# Designing a minibinder for a Campylobacter cupin

How can one small protein satisfy both an exposed strand edge, whose backbone needs hydrogen bonds, and a neighbouring sheet face rich in nonpolar side chains? That is the problem at this site on a cupin domain-containing protein from Campylobacter. All structures and binding effects here are a prediction model's plausible guesses, not measurements.

Target sequence: MQELESKGIHGNFKGDNKIFSGNVKISMMFKSNEWRNFSGALVEFEPSARSAWHTHPQGQTLIVTNGEILTKVPGQKAFIAKKGDVISCPIGVKHFHGATNTSSGAHIALTGEKDGKNVEWLELVSDEEYKEALDEAKK

Starting binder, 64 residues: QIYVFRNRRPDDSLQEVLARLLRGLLRDGSPADRRLYRDLHLAVVIYFAAQGEPFVFRDEFELQ

In silico complex, binder last:
Amino acid sequence: MQELESKGIHGNFKGDNKIFSGNVKISMMFKSNEWRNFSGALVEFEPSARSAWHTHPQGQTLIVTNGEILTKVPGQKAFIAKKGDVISCPIGVKHFHGATNTSSGAHIALTGEKDGKNVEWLELVSDEEYKEALDEAKK
Amino acid sequence: QIYVFRNRRPDDSLQEVLARLLRGLLRDGSPADRRLYRDLHLAVVIYFAAQGEPFVFRDEFELQ
Repeated sequence: MQELESKGIHGNFKGDNKIFSGNVKISMMFKSNEWRNFSGALVEFEPSARSAWHTHPQGQTLIVTNGEILTKVPGQKAFIAKKGDVISCPIGVKHFHGATNTSSGAHIALTGEKDGKNVEWLELVSDEEYKEALDEAKK
Repeated sequence: QIYVFRNRRPDDSLQEVLARLLRGLLRDGSPADRRLYRDLHLAVVIYFAAQGEPFVFRDEFELQ
């Protein structure tokens, strides 16, 4: 049995179009286990790609590694983060992340788990919602 | 409310930005900063290992 999790990336897959719009590649870096209640993944968005709206029952921290990452929380001004920026997403806050329309974007996601769950996926972000957030972030 | 930490400088490589962030978290010494350091350091080490690039983090802390 595996008592220590192998370091590095453990495969990758294309984001499911039920919960991502556009082309997204997801690479699991490490999983939660009996002594660590969070996972790590690298998420790479092509331009205009983005997640659905969602929440995290135990929060999430993002480390932007490349390009531009657009983030929107309803009721707050959308913003664009770049490499080296760290985004801290509190428990239960509805939001989405994606690339801008002119650049790819990539981030590491450190995602907490509660009772075996790390995310509650909601509806897809429409083109209209995405454009509004993008315009808002650019001012 | 989402927090954004912006620590980049114009000519920083990703390694330089992340190393400076990690040093800052250790230097401040708060419990919250130390928890964030732990989680970020793990992720950064794994990320660069997966890229085939060693994470060059100058060890400016010999005791923690």

The binder's first strand pairs with target Val86 and Ser88, while two helices cover the adjoining surface. Each trial makes replacements in the best binder so far, called the template.

## 1. Val4Ala

Can you tell whether Val4Ala damages the interface? No, predicted binding holds about level, and the template stays unchanged.

Alanine at this strand position still rests against target Phe79, and binder Ile2 and Ile46 add contacts with target Val93 and Ile9, respectively. Valine's extra methyl groups seem dispensable.

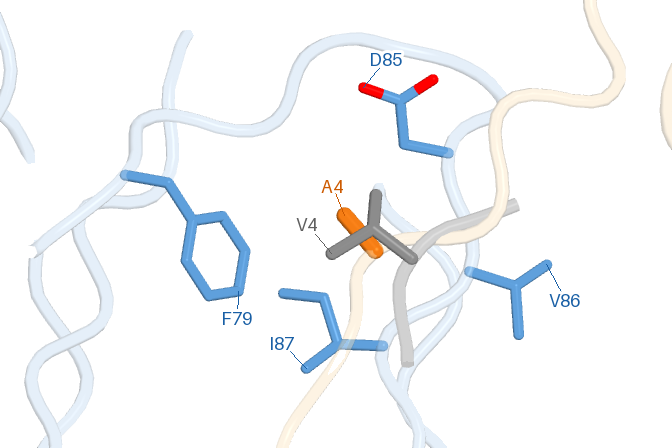
Val4Ala near target Phe79 and Asp85, with the old side chain gray, the new one orange and target residues blue. In every panel, a dashed line is a polar contact in that particular model; some don't hold up in repeat predictions, and the text doesn't count them.

## 2. Val4Tyr + Tyr47Met

Would Val4Tyr + Tyr47Met count as affinity maturation? No, it erodes predicted affinity and is dropped.

In the template, Val4 meets target Phe79, while Tyr47 on the second helix lies against target Leu42, Thr65 and Ile108 and hydrogen-bonds to Asn66. The variant cannot be placed reliably. Crowding at the strand or losing the helix's ring and hydroxyl could be responsible.

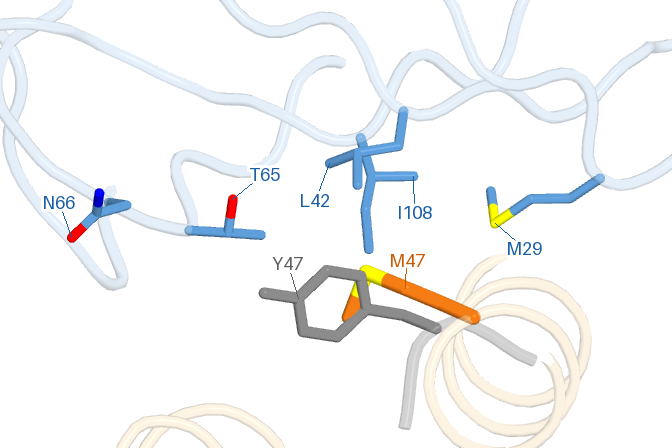
Tyr47Met among target Met29, Leu42, Thr65, Asn66 and Ile108.

## 3. Asp39Ala

Does Asp39Ala compromise binding? It doesn't; it strengthens predicted binding and enters the template.

This second-helix position keeps its contact with target Phe38 and now reaches target Leu110, as does binder Leu40. Burying a carboxylate among nonpolar groups is costly, so removing it probably outweighs the loss of binder Asp12's backbone hydrogen bond to target Lys83.

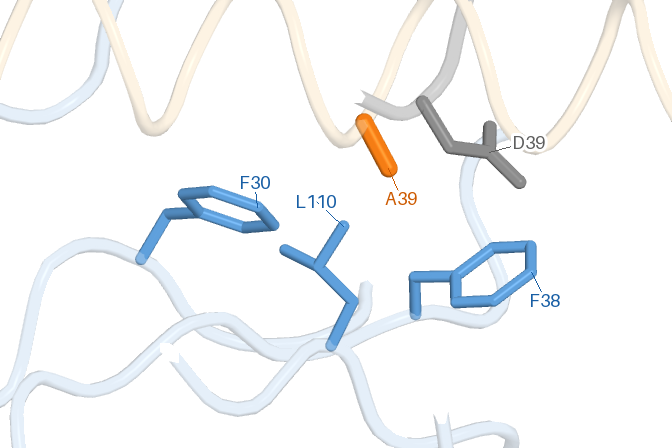
Asp39Ala beside target Phe30, Phe38 and Leu110.

## 4. Arg35Ala + Gln51Arg

Is the binder improved by Arg35Ala + Gln51Arg? The prediction suggests so, and both are kept.

On the second helix, position 35 only grazes target Phe38 before and after, while Arg51 newly brushes target Leu42. Binder Ile2 gains a backbone hydrogen bond to target Gln76. These contacts do not reveal which replacement helps.

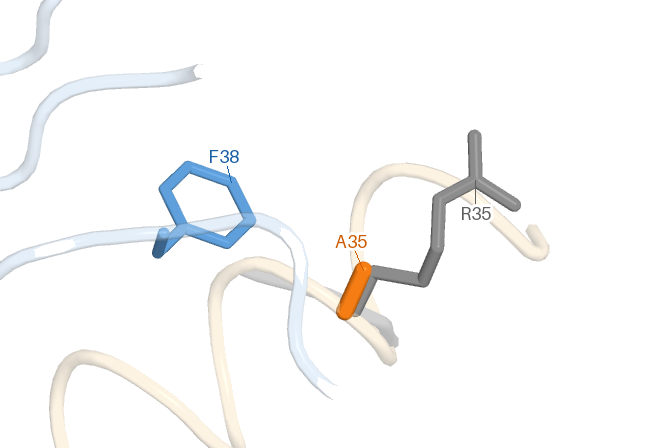
Arg35Ala next to target Phe38.

## 5. Leu18Asn + Leu40His

Would you say Leu18Asn + Leu40His damages the interface? Yes, predicted binding suffers badly, so the template stands.

Leu18, on the first helix, skims target Ile63, and Leu40, on the second, presses against target Ile63 and Leu110. With both replaced, no dependable binding arrangement emerges. Polar groups probably give up water here without finding hydrogen-bond partners.

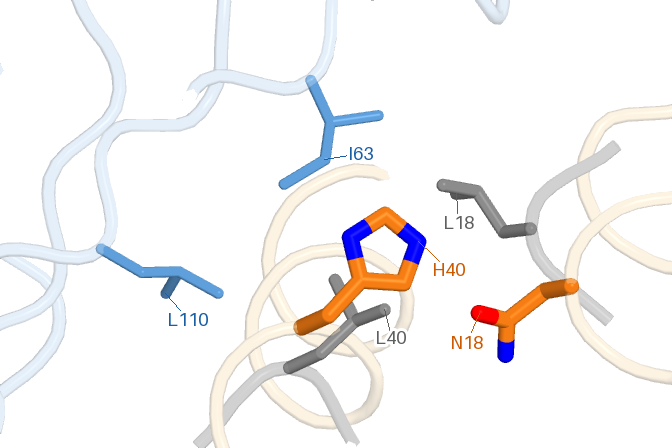
Leu18Asn + Leu40His, laid onto the template's pose, near target Ile63 and Leu110.

## 6. Gln1Tyr + Leu36Phe + Ala39Ile + Tyr47His

Would Gln1Tyr + Leu36Phe + Ala39Ile + Tyr47His mature affinity? No, computed affinity falls steeply, and none is kept.

The template's Gln1 touches target Gln76, its Leu36 and Ala39 share target Phe38 and Leu110, and its Tyr47 covers target Met29, Leu42 and Thr65. The variant's placement is uncertain. Enlarging two helix neighbours may overfill their space, though the more polar His47 could also matter.

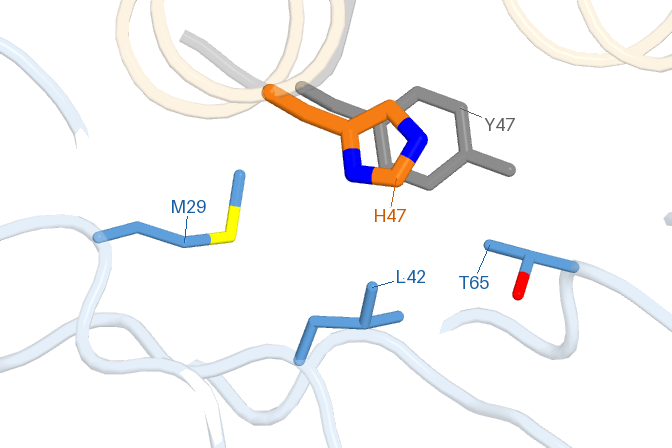
Tyr47His beside target Met29, Leu42 and Thr65.

## 7. Ala50Gln + Arg51Ala

Can you tell if Ala50Gln + Arg51Ala compromises binding? Yes, modelled binding weakens, and the pair is set aside.

Near the second helix's end, Gln50 meets target Ile9 as alanine does, while Ala51 gives up a faint contact with target Leu42. A polar amide may suit that isoleucine poorly, but the contacts explain little.

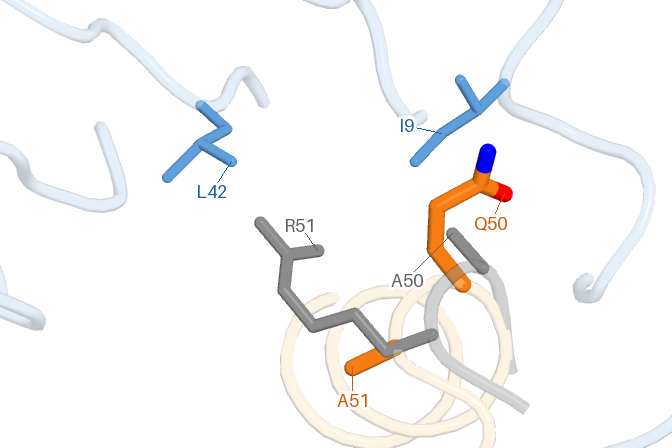
Ala50Gln + Arg51Ala near target Ile9 and Leu42.

## 8. Phe5Ala + Ala43Ile

Does Phe5Ala + Ala43Ile improve the binder? It appears not; predicted binding worsens greatly, and the template remains.

Binder Phe5 lies against target Val86 and pairs with its backbone. Binder Ala43, midway along the second helix, lightly touches target Met29, Phe30, Ile108 and Leu110. The variant finds no convincing fit, perhaps because isoleucine wedges the helix away, although the lost ring is not tested separately.

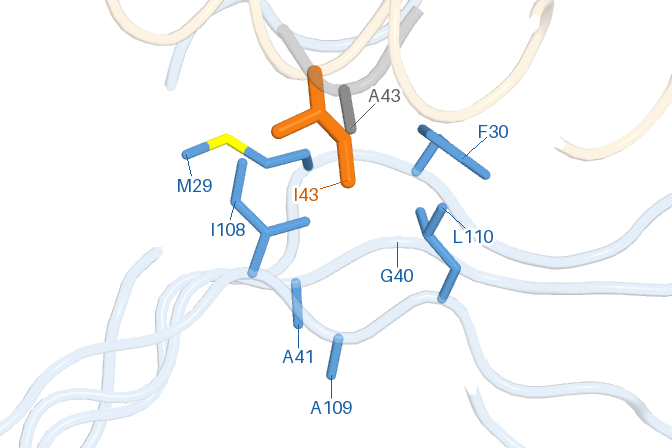
Ala43Ile among target Met29, Phe30, Ile108 and Leu110.

## 9. Phe5Leu + Leu18Asn

Is the interface damaged by Phe5Leu + Leu18Asn? Yes, binding is expected to suffer severely, and both are discarded.

These positions face target Val86 and Ile63 in the template, but the variant has no trustworthy placement. Leu18Asn also features in trial 5's large loss, which casts suspicion on its polar amide without proving the case.

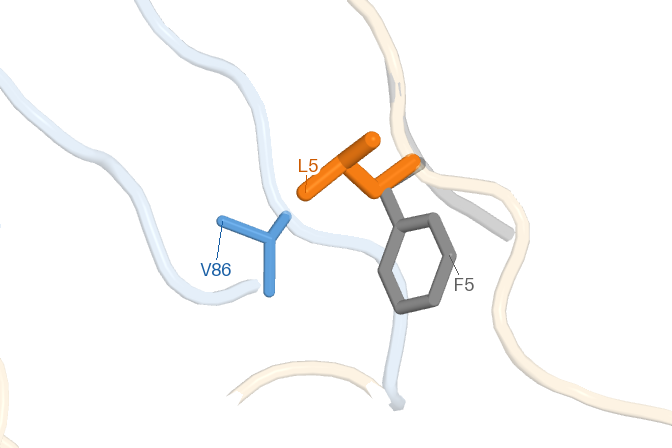
Phe5Leu beside target Val86.

## 10. Leu18Phe + Asp59Pro

Is Leu18Phe + Asp59Pro an affinity-maturing change? Yes, predicted affinity rises, and both join the template.

Where leucine only skims target Ile63, Phe18 settles against both Ile63 and Ile108. Loop position 59 makes no lasting target contact either way. Binder Asn7 gains a backbone hydrogen bond to target Asp85 as binder Arg8 loses its salt bridge there. Fuller nonpolar packing is a plausible cause, though proline may contribute by stiffening its loop.

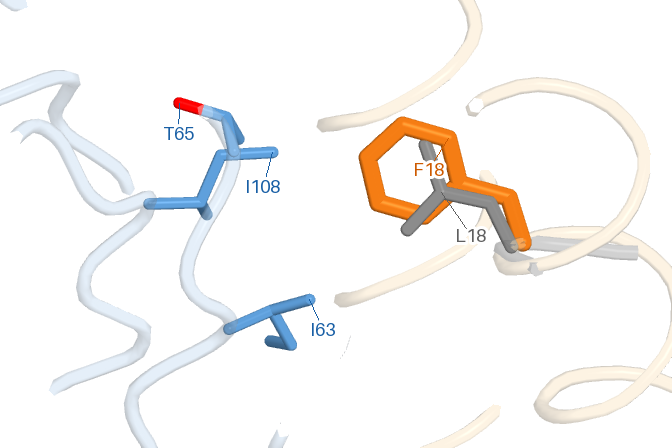
Leu18Phe near target Ile63, Thr65 and Ile108.

## 11. Tyr47Glu + Ala49Pro

Does Tyr47Glu + Ala49Pro compromise binding? Yes, predicted binding is heavily compromised, and neither is adopted.

Glutamate puts a charge where the tyrosine ring covers target Met29, Leu42 and Thr65. Binder Ala49 has no consistent target contact, but proline lacks the backbone hydrogen that a helix uses. Either could explain why the complex no longer takes a reliable shape.

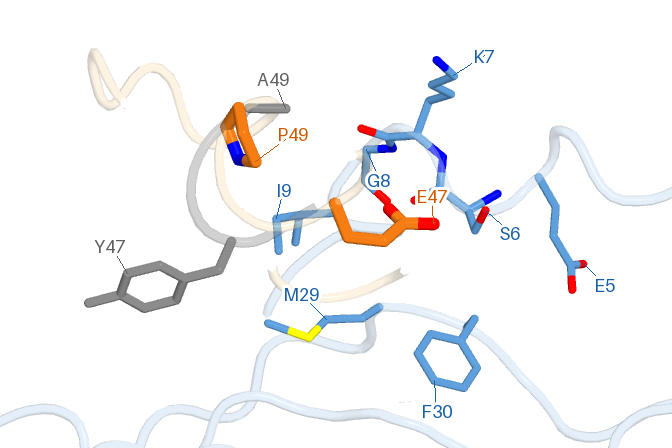
Tyr47Glu + Ala49Pro, laid onto the template's pose, near target Gly8, Ile9, Met29 and Phe30.

## 12. Phe18His + Leu40Thr

Is the binder better with Phe18His + Leu40Thr? Apparently not; computed binding is far worse, and the template holds.

Binder Phe18 and Leu40 together cover target Ile63, Ile108 and Leu110, and their replacements leave the docking uncertain. As in trial 5, this patch seems to need hydrocarbon, which histidine and threonine supply poorly.

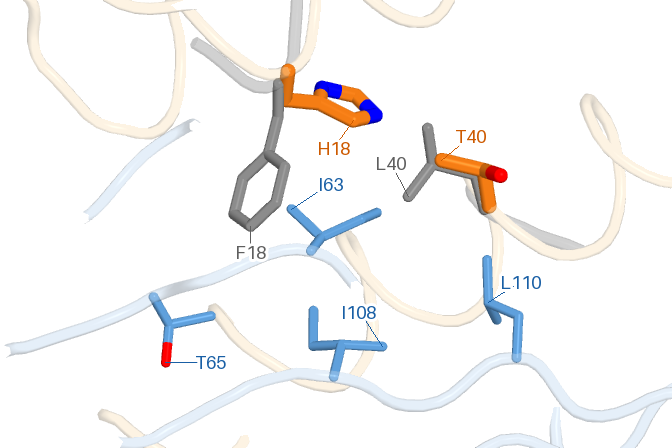
Phe18His + Leu40Thr near target Ile63, Thr65, Ile108 and Leu110.

## 13. Phe5Thr + Asp11Glu

Can you tell whether Phe5Thr + Asp11Glu harms the interface? No, binding is predicted to benefit, and both carry forward.

Thr5 gives up the ring's packing against target Val86 but preserves the backbone hydrogen bond. Loop position 11 remains without a steady partner, while binder Val4 and Leu42 gain contacts with target Asp85 and Leu4, respectively. Threonine favors strands, so backbone pairing may matter more here than bulk.

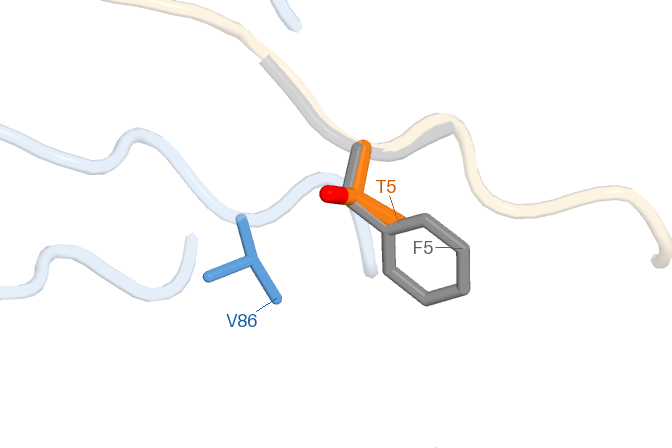
Phe5Thr next to target Val86.

## 14. Tyr3Glu + Val17Thr + Leu21Ile + Val45Glu

Would Tyr3Glu + Val17Thr + Leu21Ile + Val45Glu be considered affinity-maturing? Yes, modelled affinity improves, and this becomes the template.

Glu3 stops packing against target Ser88 but retains the backbone pairing. On the first helix, Thr17 eases away from target Gly84, and Ile21 keeps target Val86 while losing Ile63. On the second, Glu45 and Leu42 no longer reach target Leu4. Thinner contacts do not explain a gain; perhaps polar side chains suit the more exposed positions.

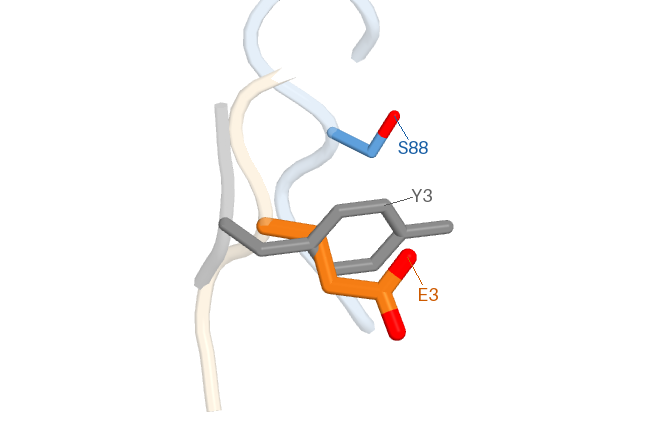
Tyr3Glu beside target Ser88.

## 15. Ile21Pro

Is binding compromised by Ile21Pro? Yes, the predicted loss is large, so Ile21 stays.

Proline still touches target Val86, but nearby contacts shift: binder Asn7 moves its hydrogen bond from the backbone of target Lys83 to Gly84, and binder Leu14 leaves target Thr65. Proline probably distorts the first helix and displaces the preceding loop.

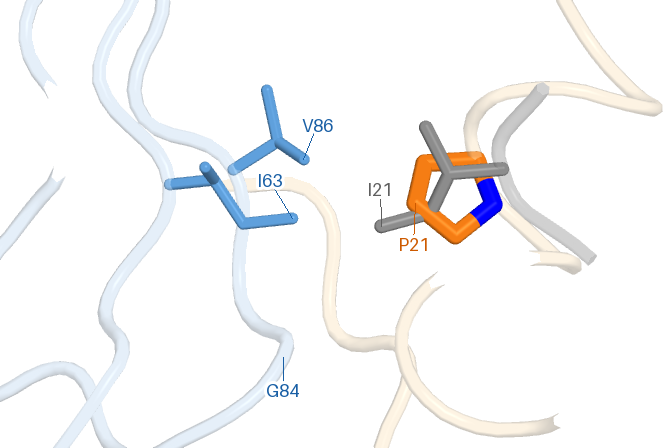
Ile21Pro near target Ile63, Gly84 and Val86.

## 16. Gln1Leu + Arg6Lys + Asn7Ile + Leu42Ser

Is the binder improved by Gln1Leu + Arg6Lys + Asn7Ile + Leu42Ser? It appears not; predicted binding drops sharply, and all are rejected.

Leu1 still meets target Gln76. In the loop after the strand, Lys6 keeps the salt bridge to target Asp85 but loses arginine's hydrogen bond to the backbone of target Ile80, and Ile7 forfeits the bonds to target Lys83 and Asp85. Binder Ser42 stays on target Phe30 and adds a hydrogen bond to Arg36. The loop's broken network is a likely cause, though it is not isolated.

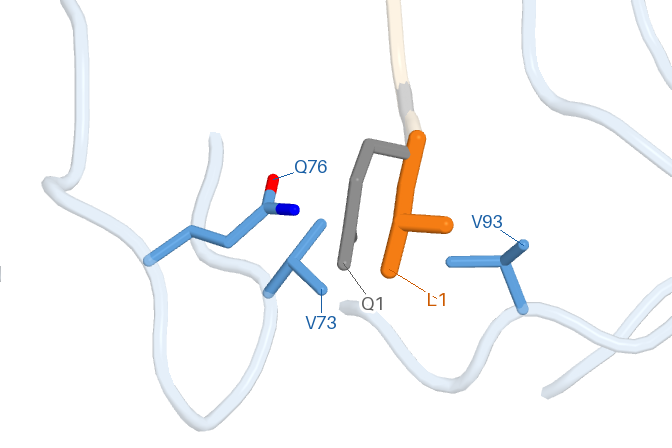
Gln1Leu among target Val73, Gln76 and Val93.

## 17. Ala35Arg

Would you expect Ala35Arg to damage the interface? Yes, predicted binding suffers, and alanine is retained.

Either residue only brushes target Phe38, but with arginine, binder Ala43 loses target Ile108. The long, charged side chain may disturb how the helix sits. This lone reversal suggests that Arg35Ala contributes to the gain in trial 4.

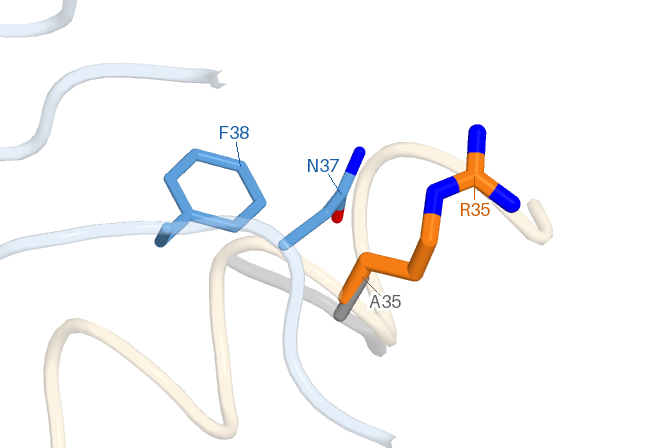
Ala35Arg beside target Asn37 and Phe38.

## 18. Leu36Val + Ile46Phe

Does Leu36Val + Ile46Phe mature affinity? No, it greatly erodes computed affinity, leaving the template unchanged.

The shorter Val36 keeps target Thr61 but loses Phe38 and Leu110. Phe46 stays on target Met29 while trading Gly8 and Ile9 for Phe30, and binder Ala43 and Tyr47 also shed contacts. Both replacements are nonpolar, so shape appears to matter along this helix too.

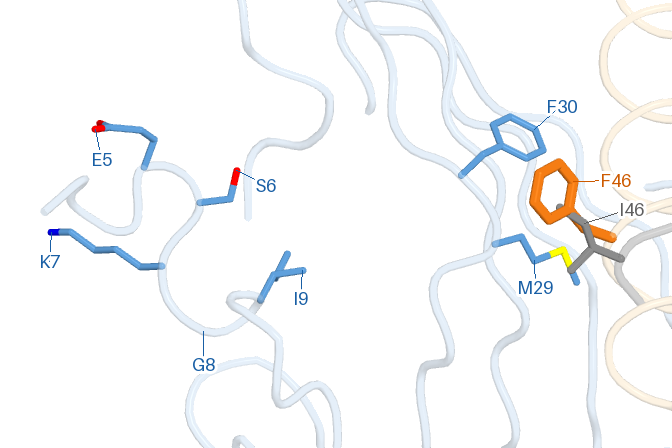
Ile46Phe near target Gly8, Ile9, Met29 and Phe30.

## 19. Asn7Gly + Leu42Ala

Can you tell if Asn7Gly + Leu42Ala compromises binding? Yes, modelled binding is much weaker, and neither is kept.

Gly7 preserves the backbone hydrogen bond to target Asp85 but loses asparagine's bond to target Lys83 and its contact with Gly84. Binder Ala42 still reaches target Phe30. A looser loop would fit trial 16, but both trials also shrink binder Leu42, so the causes remain entangled.

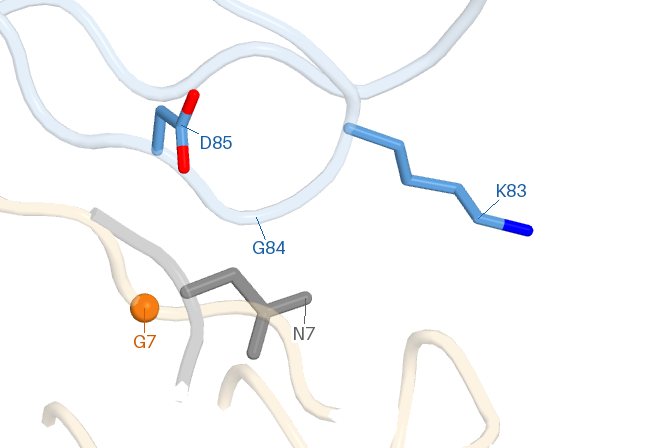
Asn7Gly beside target Lys83, Gly84 and Asp85.

## What this target wants

The best design is the template from trial 14, predicted to bind far better than the start, with a confidently modelled interface. It carries Tyr3Glu + Phe5Thr + Asp11Glu + Val17Thr + Leu18Phe + Leu21Ile + Arg35Ala + Asp39Ala + Val45Glu + Gln51Arg + Asp59Pro.

Final sequence: QIEVTRNRRPEDSLQETFARILRGLLRDGSPADRALYRALHLAVEIYFAARGEPFVFRPEFELQ

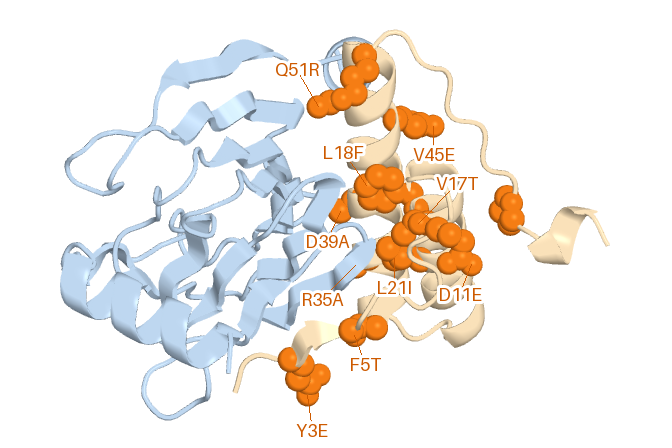
The final complex, with the target pale blue, the binder pale orange and side chains that differ from the start as orange spheres.

Along the strand edge, the predictions favor backbone pairing from binder positions 3 and 5 to target Ser88 and Val86, and both positions accept polar side chains. Binder Ile2 and a small nonpolar residue at position 4 cover target Phe79. In the following loop, binder Arg6 and Asn7 appear worth keeping for their bonds to target Ile80, Lys83 and Asp85.

Across the sheet face, they favor closely fitted nonpolar side chains: binder Phe18 and Leu40 over target Ile63, binder Leu36 against target Phe38 and Leu110, binder Leu42 on target Phe30, and binder Ile46 and Tyr47 around target Met29. Alanine suits binder positions 35 and 39, and probably 43 and 50.

They disfavor proline within the helices, polar replacements over the nonpolar patch, and extra bulk where the second helix lies close to the target. Most of these preferences come from combined replacements, so they are firmer for regions than for single residues.